Client: What surface of the target does this binder cover?

Consultant: A patch of helices and loops, rich in lysine and arginine, on an Spx/MgsR family RNA polymerase-binding regulatory protein from Aliikangiella. All structures and binding effects here are computed, not measured.

Client: The target sequence is: MSNALQVYGIRNCDTVKKALKWLNENQLDTEFHDFKKESLPEAVVAEWFSQIDQKKLINRRGLTWRKLDDSQKALTEPSDLIPLIIENPTLVKRPVVFHQGVWSVGYDESDWQSRFL

The starting nanobody, numbered sequentially rather than by an antibody scheme, is: EVQLVESGGGLVQPGGSLRLSCAASGVDTSDSVMGWFRQAPGKGREFVATHEEIGYGTRTNYADSVKGRFTISRDNAGNSVYLQMNSLRAEDTAVYYCLFSREYDSNDPEEYEYWGQGTQVTVSS

Modelled complex:
Amino acid sequence: MSNALQVYGIRNCDTVKKALKWLNENQLDTEFHDFKKESLPEAVVAEWFSQIDQKKLINRRGLTWRKLDDSQKALTEPSDLIPLIIENPTLVKRPVVFHQGVWSVGYDESDWQSRFL
Amino acid sequence: EVQLVESGGGLVQPGGSLRLSCAASGVDTSDSVMGWFRQAPGKGREFVATHEEIGYGTRTNYADSVKGRFTISRDNAGNSVYLQMNSLRAEDTAVYYCLFSREYDSNDPEEYEYWGQGTQVTVSS
Repeated sequence: MSNALQVYGIRNCDTVKKALKWLNENQLDTEFHDFKKESLPEAVVAEWFSQIDQKKLINRRGLTWRKLDDSQKALTEPSDLIPLIIENPTLVKRPVVFHQGVWSVGYDESDWQSRFL
Repeated sequence: EVQLVESGGGLVQPGGSLRLSCAASGVDTSDSVMGWFRQAPGKGREFVATHEEIGYGTRTNYADSVKGRFTISRDNAGNSVYLQMNSLRAEDTAVYYCLFSREYDSNDPEEYEYWGQGTQVTVSS
């Protein structure tokens, strides 16, 4: 459990499917958290902001972002963005991955080969 | 290969009703989002309503400006989306665009989103 890669995302998303397939094919022990099925813990999202540039973390091109009003789109501080993400988890790009103290976002096969293998 | 065909626009008096239709073809509409955005002259595209079909069921969302007046629905086959617009006002005048997306909020949304050509709705006495 403590040595497993922690993977946050939505299982039926193409990028997440590719990522999970790659992890399985490389026999990496993983624990998947589907944040459309289960709510994101506030503490976990706070850790993402502590390590991941919010420009990389937040999807500002998708439908959920485009449905927000102007005041919501103007938020910049993590303390304001955390509750927005918890209410709107599809604002988060995926997968978000934790391994050995390091959080990252996105599937990057060459990066993952150097970090996990 | 995805085609979206919109219809139902037109000229209507304030307080009147219109029903917009959008038919999708060339795509599997399961686990998809369909919806409507609108664009008034000189403004950007504004969210109106979405109908999300996902493995957990369906979810509808409305802009605050249309809540209680507009209703989005999808046919049983899932290939067509409708927007019933009641109690229309002058500020509802816009080109209404149908949206289809194969993957809700993809990291690369432009690869998964398709738009119709638009249908004009004009609310004027």

How do they meet?

Consultant: The binder's Val33, Phe37 and Leu99 gather around target Leu63. Its CDR3 loop supplies most contacts, including salt bridges to target Arg61 and Arg66.

Client: Would the first step, E103P with D105Y in CDR3, disrupt binding?

Consultant: No, it greatly enhances predicted binding and becomes the baseline. Binder Glu103 sits near target Asp14, a like charge; Pro103 instead rests on target Thr90 and hydrogen-bonds to Arg94 through its backbone. Binder Tyr105 trades the aspartate's bonds around target Thr64 for packing on Asn12 and a backbone bond with Asp14. Binder Asp108 loses its bridge to target Arg61. The loop seems to resettle with less repulsion, though neither substitution can take sole credit.

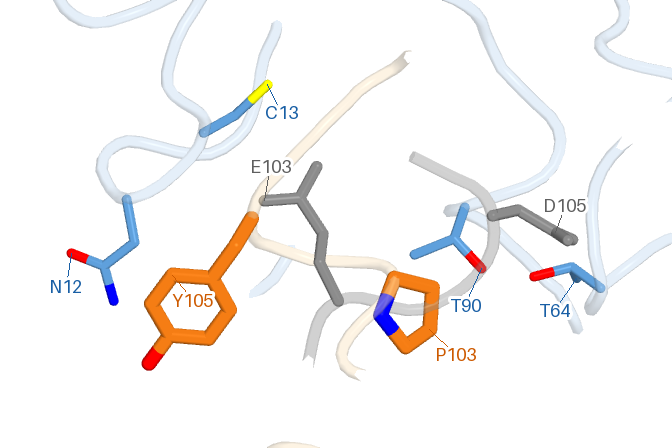
E103P and D105Y near target Asn12, Cys13, Thr64 and Thr90, with the old binder overlaid on the new pose, old side chains gray, new ones orange and target residues blue. The close-ups each come from a single predicted structure, whose polar contacts are dashed; some don't hold up in repeat predictions, and the text doesn't count them.

Client: Are L99F and Y104F expected to increase affinity?

Consultant: No; a large decrease is expected. Binder residue 99 still touches target Leu63, and residue 104 still meets target Ile10, Lys36 and Thr90. Hydrogen bonds are even gained, so the contacts don't explain it.

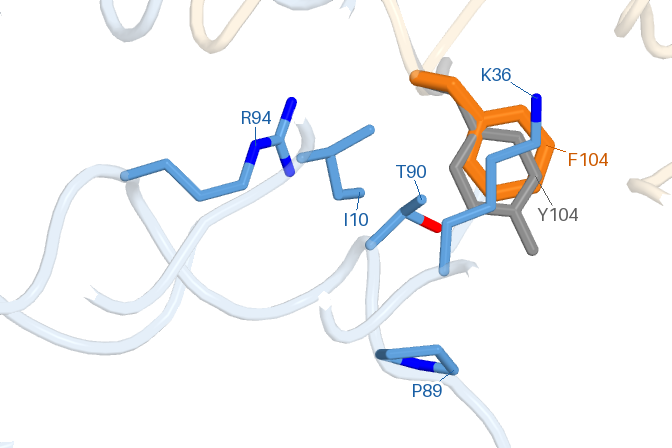
Y104F among target Ile10, Lys36 and Thr90.

Client: Suppose S106A and E113Q were present. Would this be a poorer binder?

Consultant: Yes, a far poorer one, by prediction. Binder Ala106 keeps serine's backbone bond to target Arg94, but neutral Gln113 gives up the salt bridge to target Arg66, plausibly the costlier change.

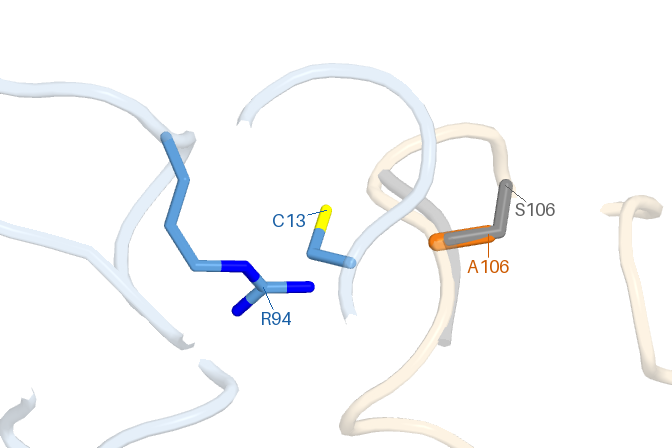
S106A beside target Cys13 and Arg94.

Client: Is binding lost with L99F and Y105F?

Consultant: Predicted binding does decline, although the contacts with target Leu63, Asn12 and Asp14 persist. Both steps containing L99F fare worse, so its bulk may be unwelcome, but neither isolates it.

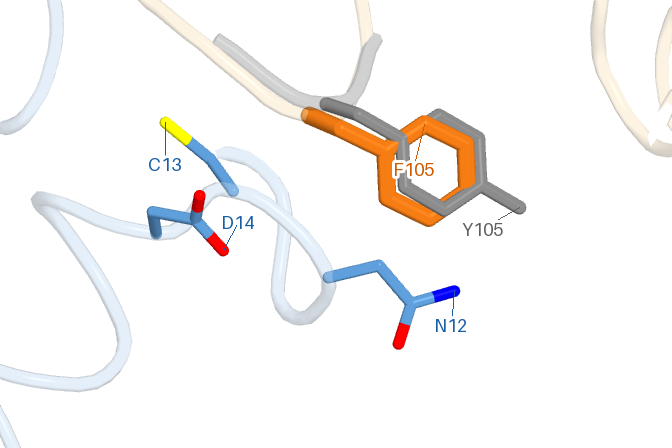
Y105F beside target Asn12, Cys13 and Asp14.

Client: Would S101I with P103V help or hurt?

Consultant: Hurt, badly, in the predictions, which yield no reliable pose. In the baseline, binder Ser101 grazes target Leu63 and Pro103 lies against target Thr90. Added bulk or the loss of proline's rigidity may unsettle the loop.

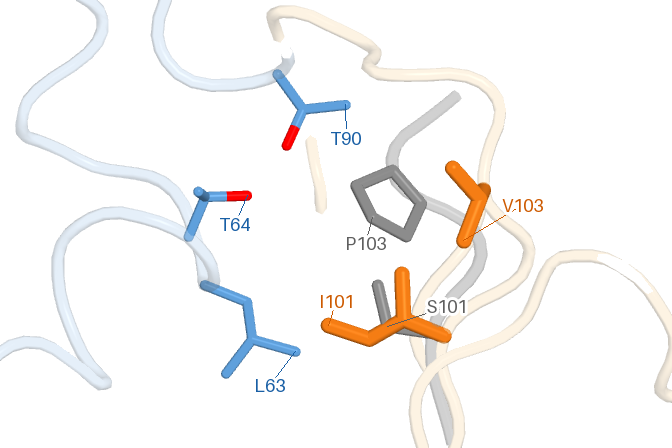
S101I and P103V on the earlier pose, near target Leu63, Thr64 and Thr90.

Client: Would P103E, Y104D and Y105K disrupt binding?

Consultant: Yes, modelled binding is severely disrupted, and the binder's placement is uncertain. Charges replace rings that lie against target Thr90, Ile10 and Asn12, and burying them is probably costly.

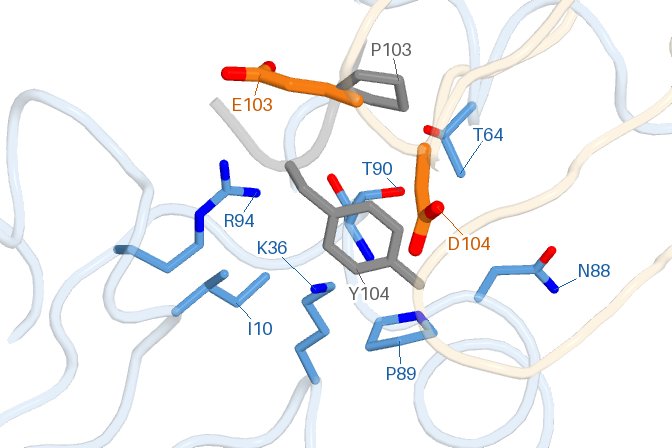
P103E and Y104D on the earlier pose, near target Ile10, Lys36 and Thr90.

Client: Should S101F with S106N raise affinity?

Consultant: No; a steep drop is expected, with no dependable pose. The binder's small serines, beside target Leu63 and Arg94, may occupy spaces too tight for these replacements.

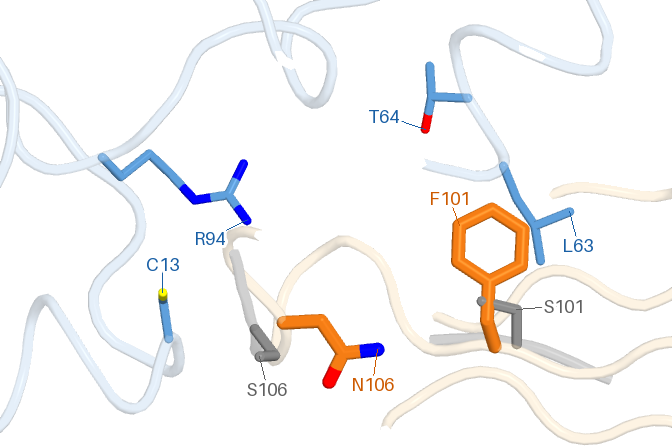
S101F and S106N near target Cys13, Leu63 and Arg94.

Client: Suppose it carried P103R and P109L. Would it bind more poorly?

Consultant: Yes, much more poorly, the predictions say, and no clear pose emerges. The binder's prolines rest on target Thr90 and on Arg61 and Gly62, and may brace CDR3. Arginine also brings positive charge to a basic surface.

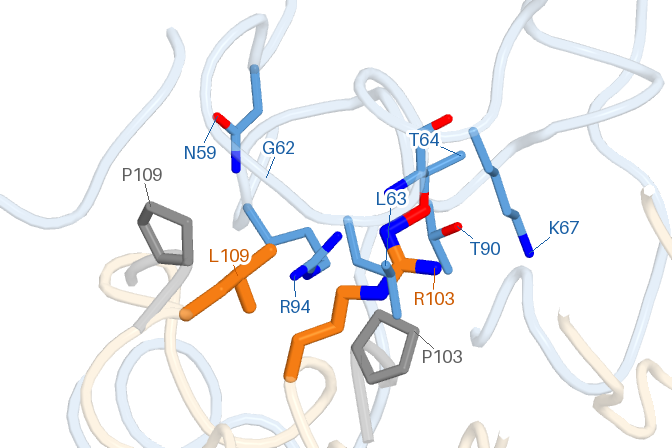
P103R and P109L near target Gly62, Thr90 and Arg94.

Client: Is binding lost with S101I and Y104H?

Consultant: Yes, computed binding falls sharply, leaving the pose unresolved. Histidine may cover target Ile10, Lys36 and Thr90 less well than tyrosine, while isoleucine may crowd target Leu63.

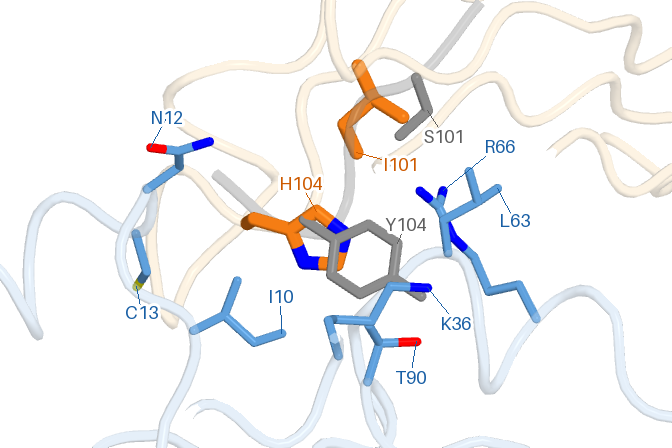
S101I and Y104H near target Ile10, Lys36, Leu63 and Thr90.

Client: Would P103E with N107D help or hurt?

Consultant: It is predicted to hurt greatly, with no trustworthy pose. It removes the proline on target Thr90 and puts a charge at binder Asn107, which bonds to target Asn59 and Arg94. This step cannot separate the two effects.

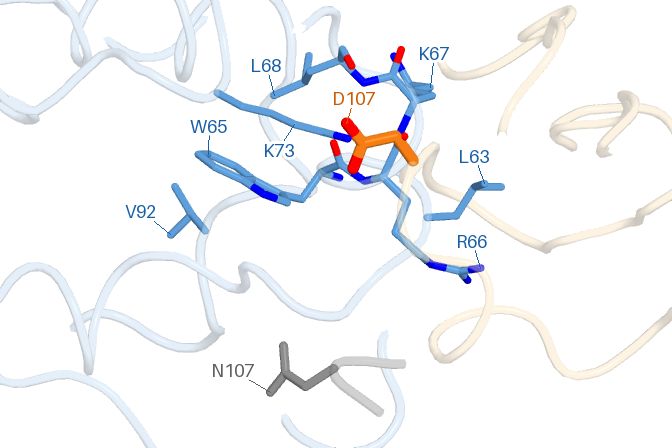
N107D on the earlier pose, with target Leu63, Arg66, Lys67 and Val92.

Client: Would E52D with P103T disrupt binding?

Consultant: Yes, predicted binding is badly disrupted and the pose is unclear. Binder Glu52, in CDR2, only brushes target Lys67, so losing the proline against target Thr90 seems the likelier cause.

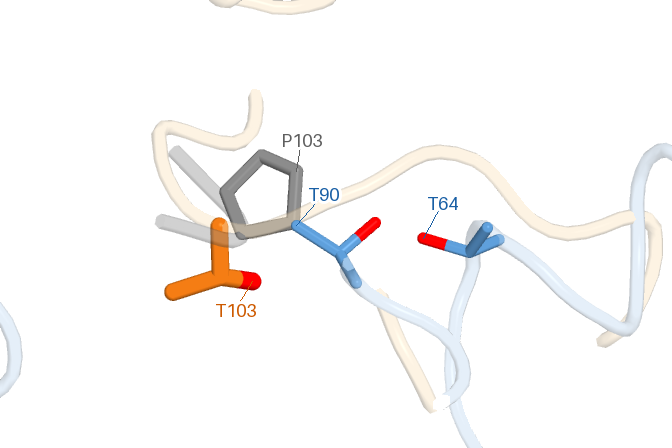
P103T on the earlier pose, beside target Thr64 and Thr90.

Client: Are E53I and N107D expected to increase affinity?

Consultant: Yes, an increase is expected, and both join the baseline. Binder residue 53, in CDR2, has no lasting target contact either way. Binder Asp107 keeps bonds to target Asn59 and the Arg94 backbone but sheds other contacts, so the contacts don't explain the gain. Its charge may suit nearby target Lys93 and Arg94. The result also points to P103E as the trouble in the earlier pairing.

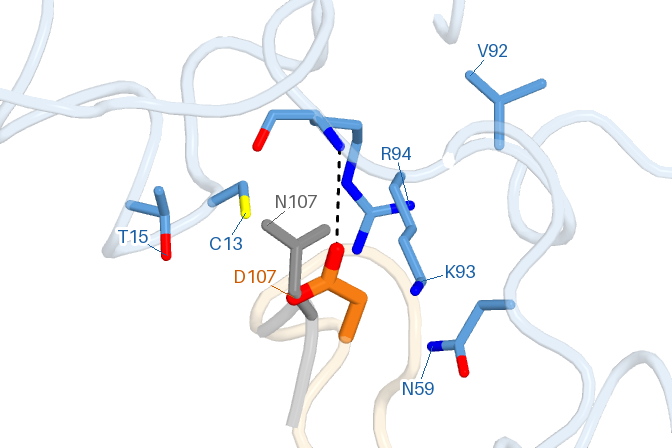
N107D among target Asn59, Lys93 and Arg94.

Client: Suppose D31L and S106D were added. Would the binder be poorer?

Consultant: Yes, far poorer as modelled, with no settled pose. Leucine cannot keep the salt bridge from binder Asp31, in CDR1, to target Lys36. Aspartate may also fit badly where binder Ser106 skims target Cys13 and Arg94.

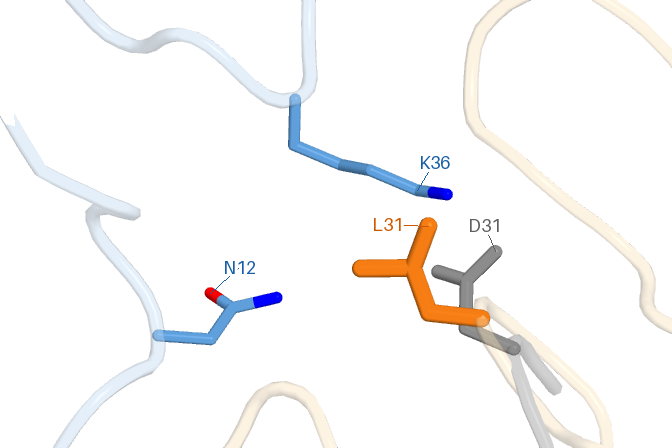
D31L near target Asn12 and Lys36.

Client: Is binding lost with T50N, L99D and E113D?

Consultant: Yes, predicted binding declines steeply, without a reliable pose. Binder Thr50 only grazes the target. More plausibly, binder Asp99 is a poor partner for hydrophobic target Leu63, or the shorter Asp113 cannot reach target Arg66.

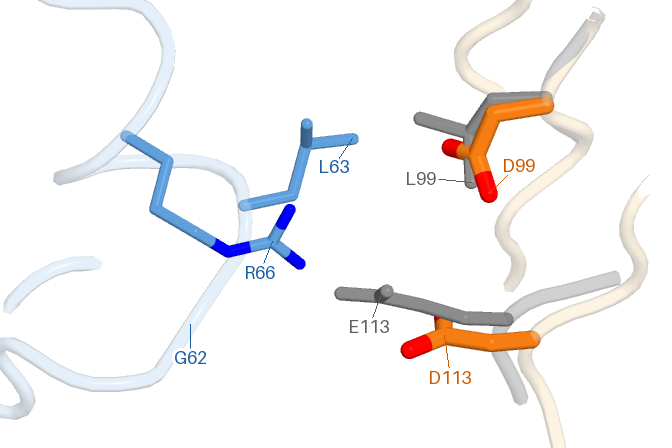
L99D and E113D on the earlier pose, near target Gly62, Leu63 and Arg66.

Client: Would S101M, P103Y and Y104F help or hurt?

Consultant: Hurt, heavily, by prediction. The pose is uncertain, but larger side chains beside target Leu63 and Thr90 may distort CDR3, which also loses the Tyr104 hydroxyl.

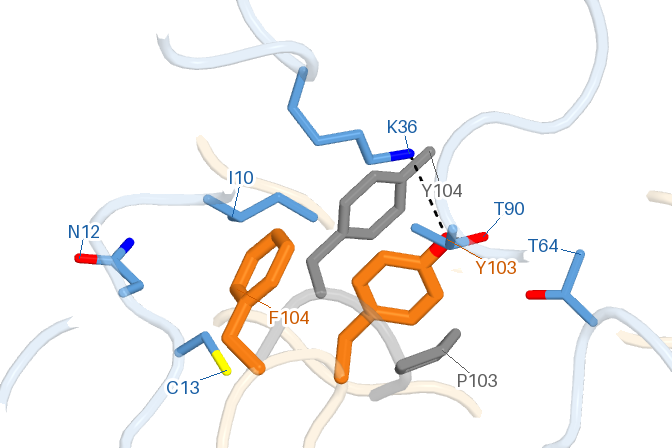
P103Y and Y104F near target Ile10, Lys36 and Thr90.

Client: Would D31L with R59M disrupt binding?

Consultant: Yes, computed binding suffers greatly. Binder Leu31 still touches target Lys36, but without the salt bridge. In CDR2, Arg59 hydrogen-bonds to target Glu87 and Asn88, whereas methionine merely brushes target Lys67. Both polar losses may matter.

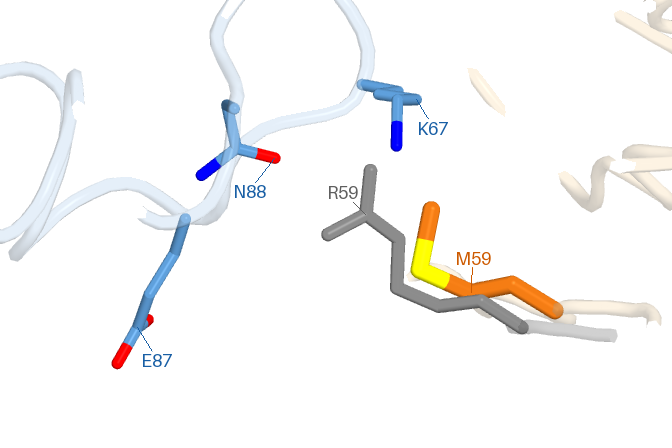
R59M near target Lys67, Glu87 and Asn88.

Client: Should E52M with R59K increase affinity?

Consultant: No; a large decrease is expected, with no convincing pose. Methionine removes a negative charge near target Lys67, and lysine may not reproduce arginine's bonds to target Glu87 and Asn88.

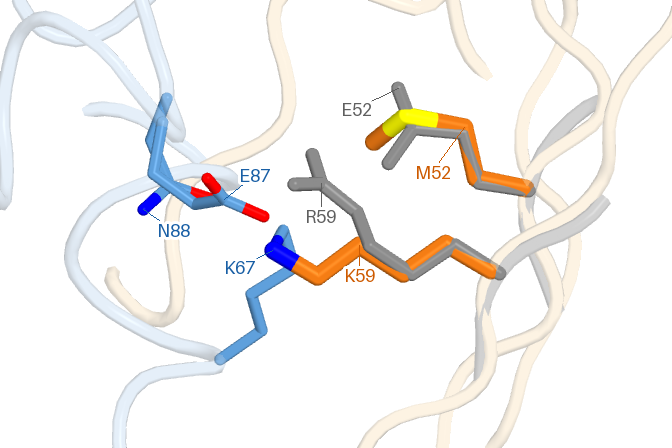
E52M and R59K on the earlier pose, near target Lys67, Glu87 and Asn88.

Client: Suppose I54R, G57S and Y112N were present. Would it become a poorer binder?

Consultant: No, a better one is predicted, and all three are kept. In CDR2, Arg54 bonds to the backbone of target Glu87, where isoleucine makes no steady contact. Binder residue 57 stays clear of the target, and Asn112 gives up tyrosine's contact with target Asp14. Binder Glu52 and Arg59 gain salt bridges to target Lys67 and Glu87, respectively. Closer CDR2 engagement may explain the gain, though no substitution is isolated.

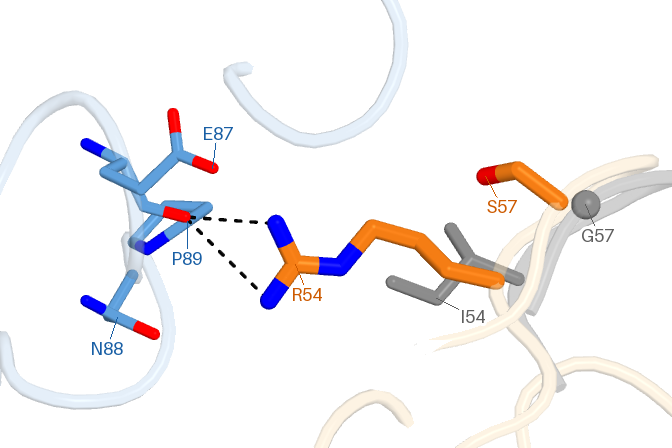
I54R and G57S near target Glu87, Asn88 and Pro89.

Client: Which design comes out best overall?

Consultant: That one, predicted to bind far better than the start, with a confidently modelled interface. It carries E53I, I54R, G57S, E103P, D105Y, N107D and Y112N: EVQLVESGGGLVQPGGSLRLSCAASGVDTSDSVMGWFRQAPGKGREFVATHEIRGYSTRTNYADSVKGRFTISRDNAGNSVYLQMNSLRAEDTAVYYCLFSRPYYSDDPEENEYWGQGTQVTVSS

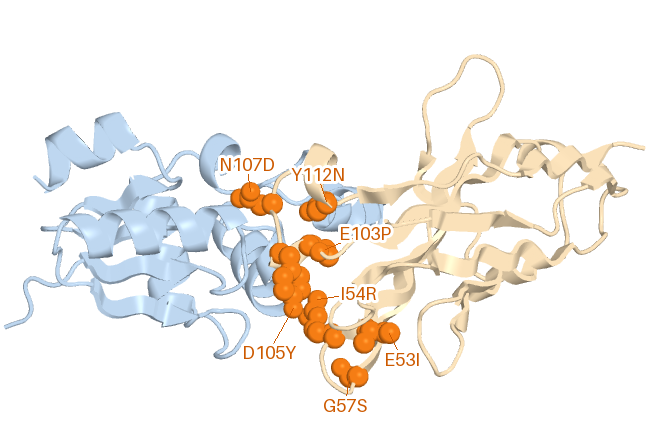
The final complex, with the target pale blue, the binder pale orange and side chains that differ from the start as orange spheres.

Client: What does this target want from a binder?

Consultant: The predictions favor a CDR3 with Pro103 on target Thr90, Tyr104 across target Ile10 and Lys36, and Tyr105 against target Asn12, plus hydrophobic cover for target Leu63 from binder Val33, Phe37 and Leu99.

Around that core they favor acids facing basic residues: binder Asp31, Glu52, Asp107, Glu110 and Glu113 by target Lys36, Lys67, Arg94, Arg61 and Arg66, respectively. Binder Arg54 and Arg59 suit the patch around target Glu87.

They disfavor replacing the binder's Pro103 or either following tyrosine, enlarging Ser101, altering Leu99 or Ser106, and removing the bridges to target Lys36 and Arg66. Because the substitutions come in groups, each single-position preference remains an inference.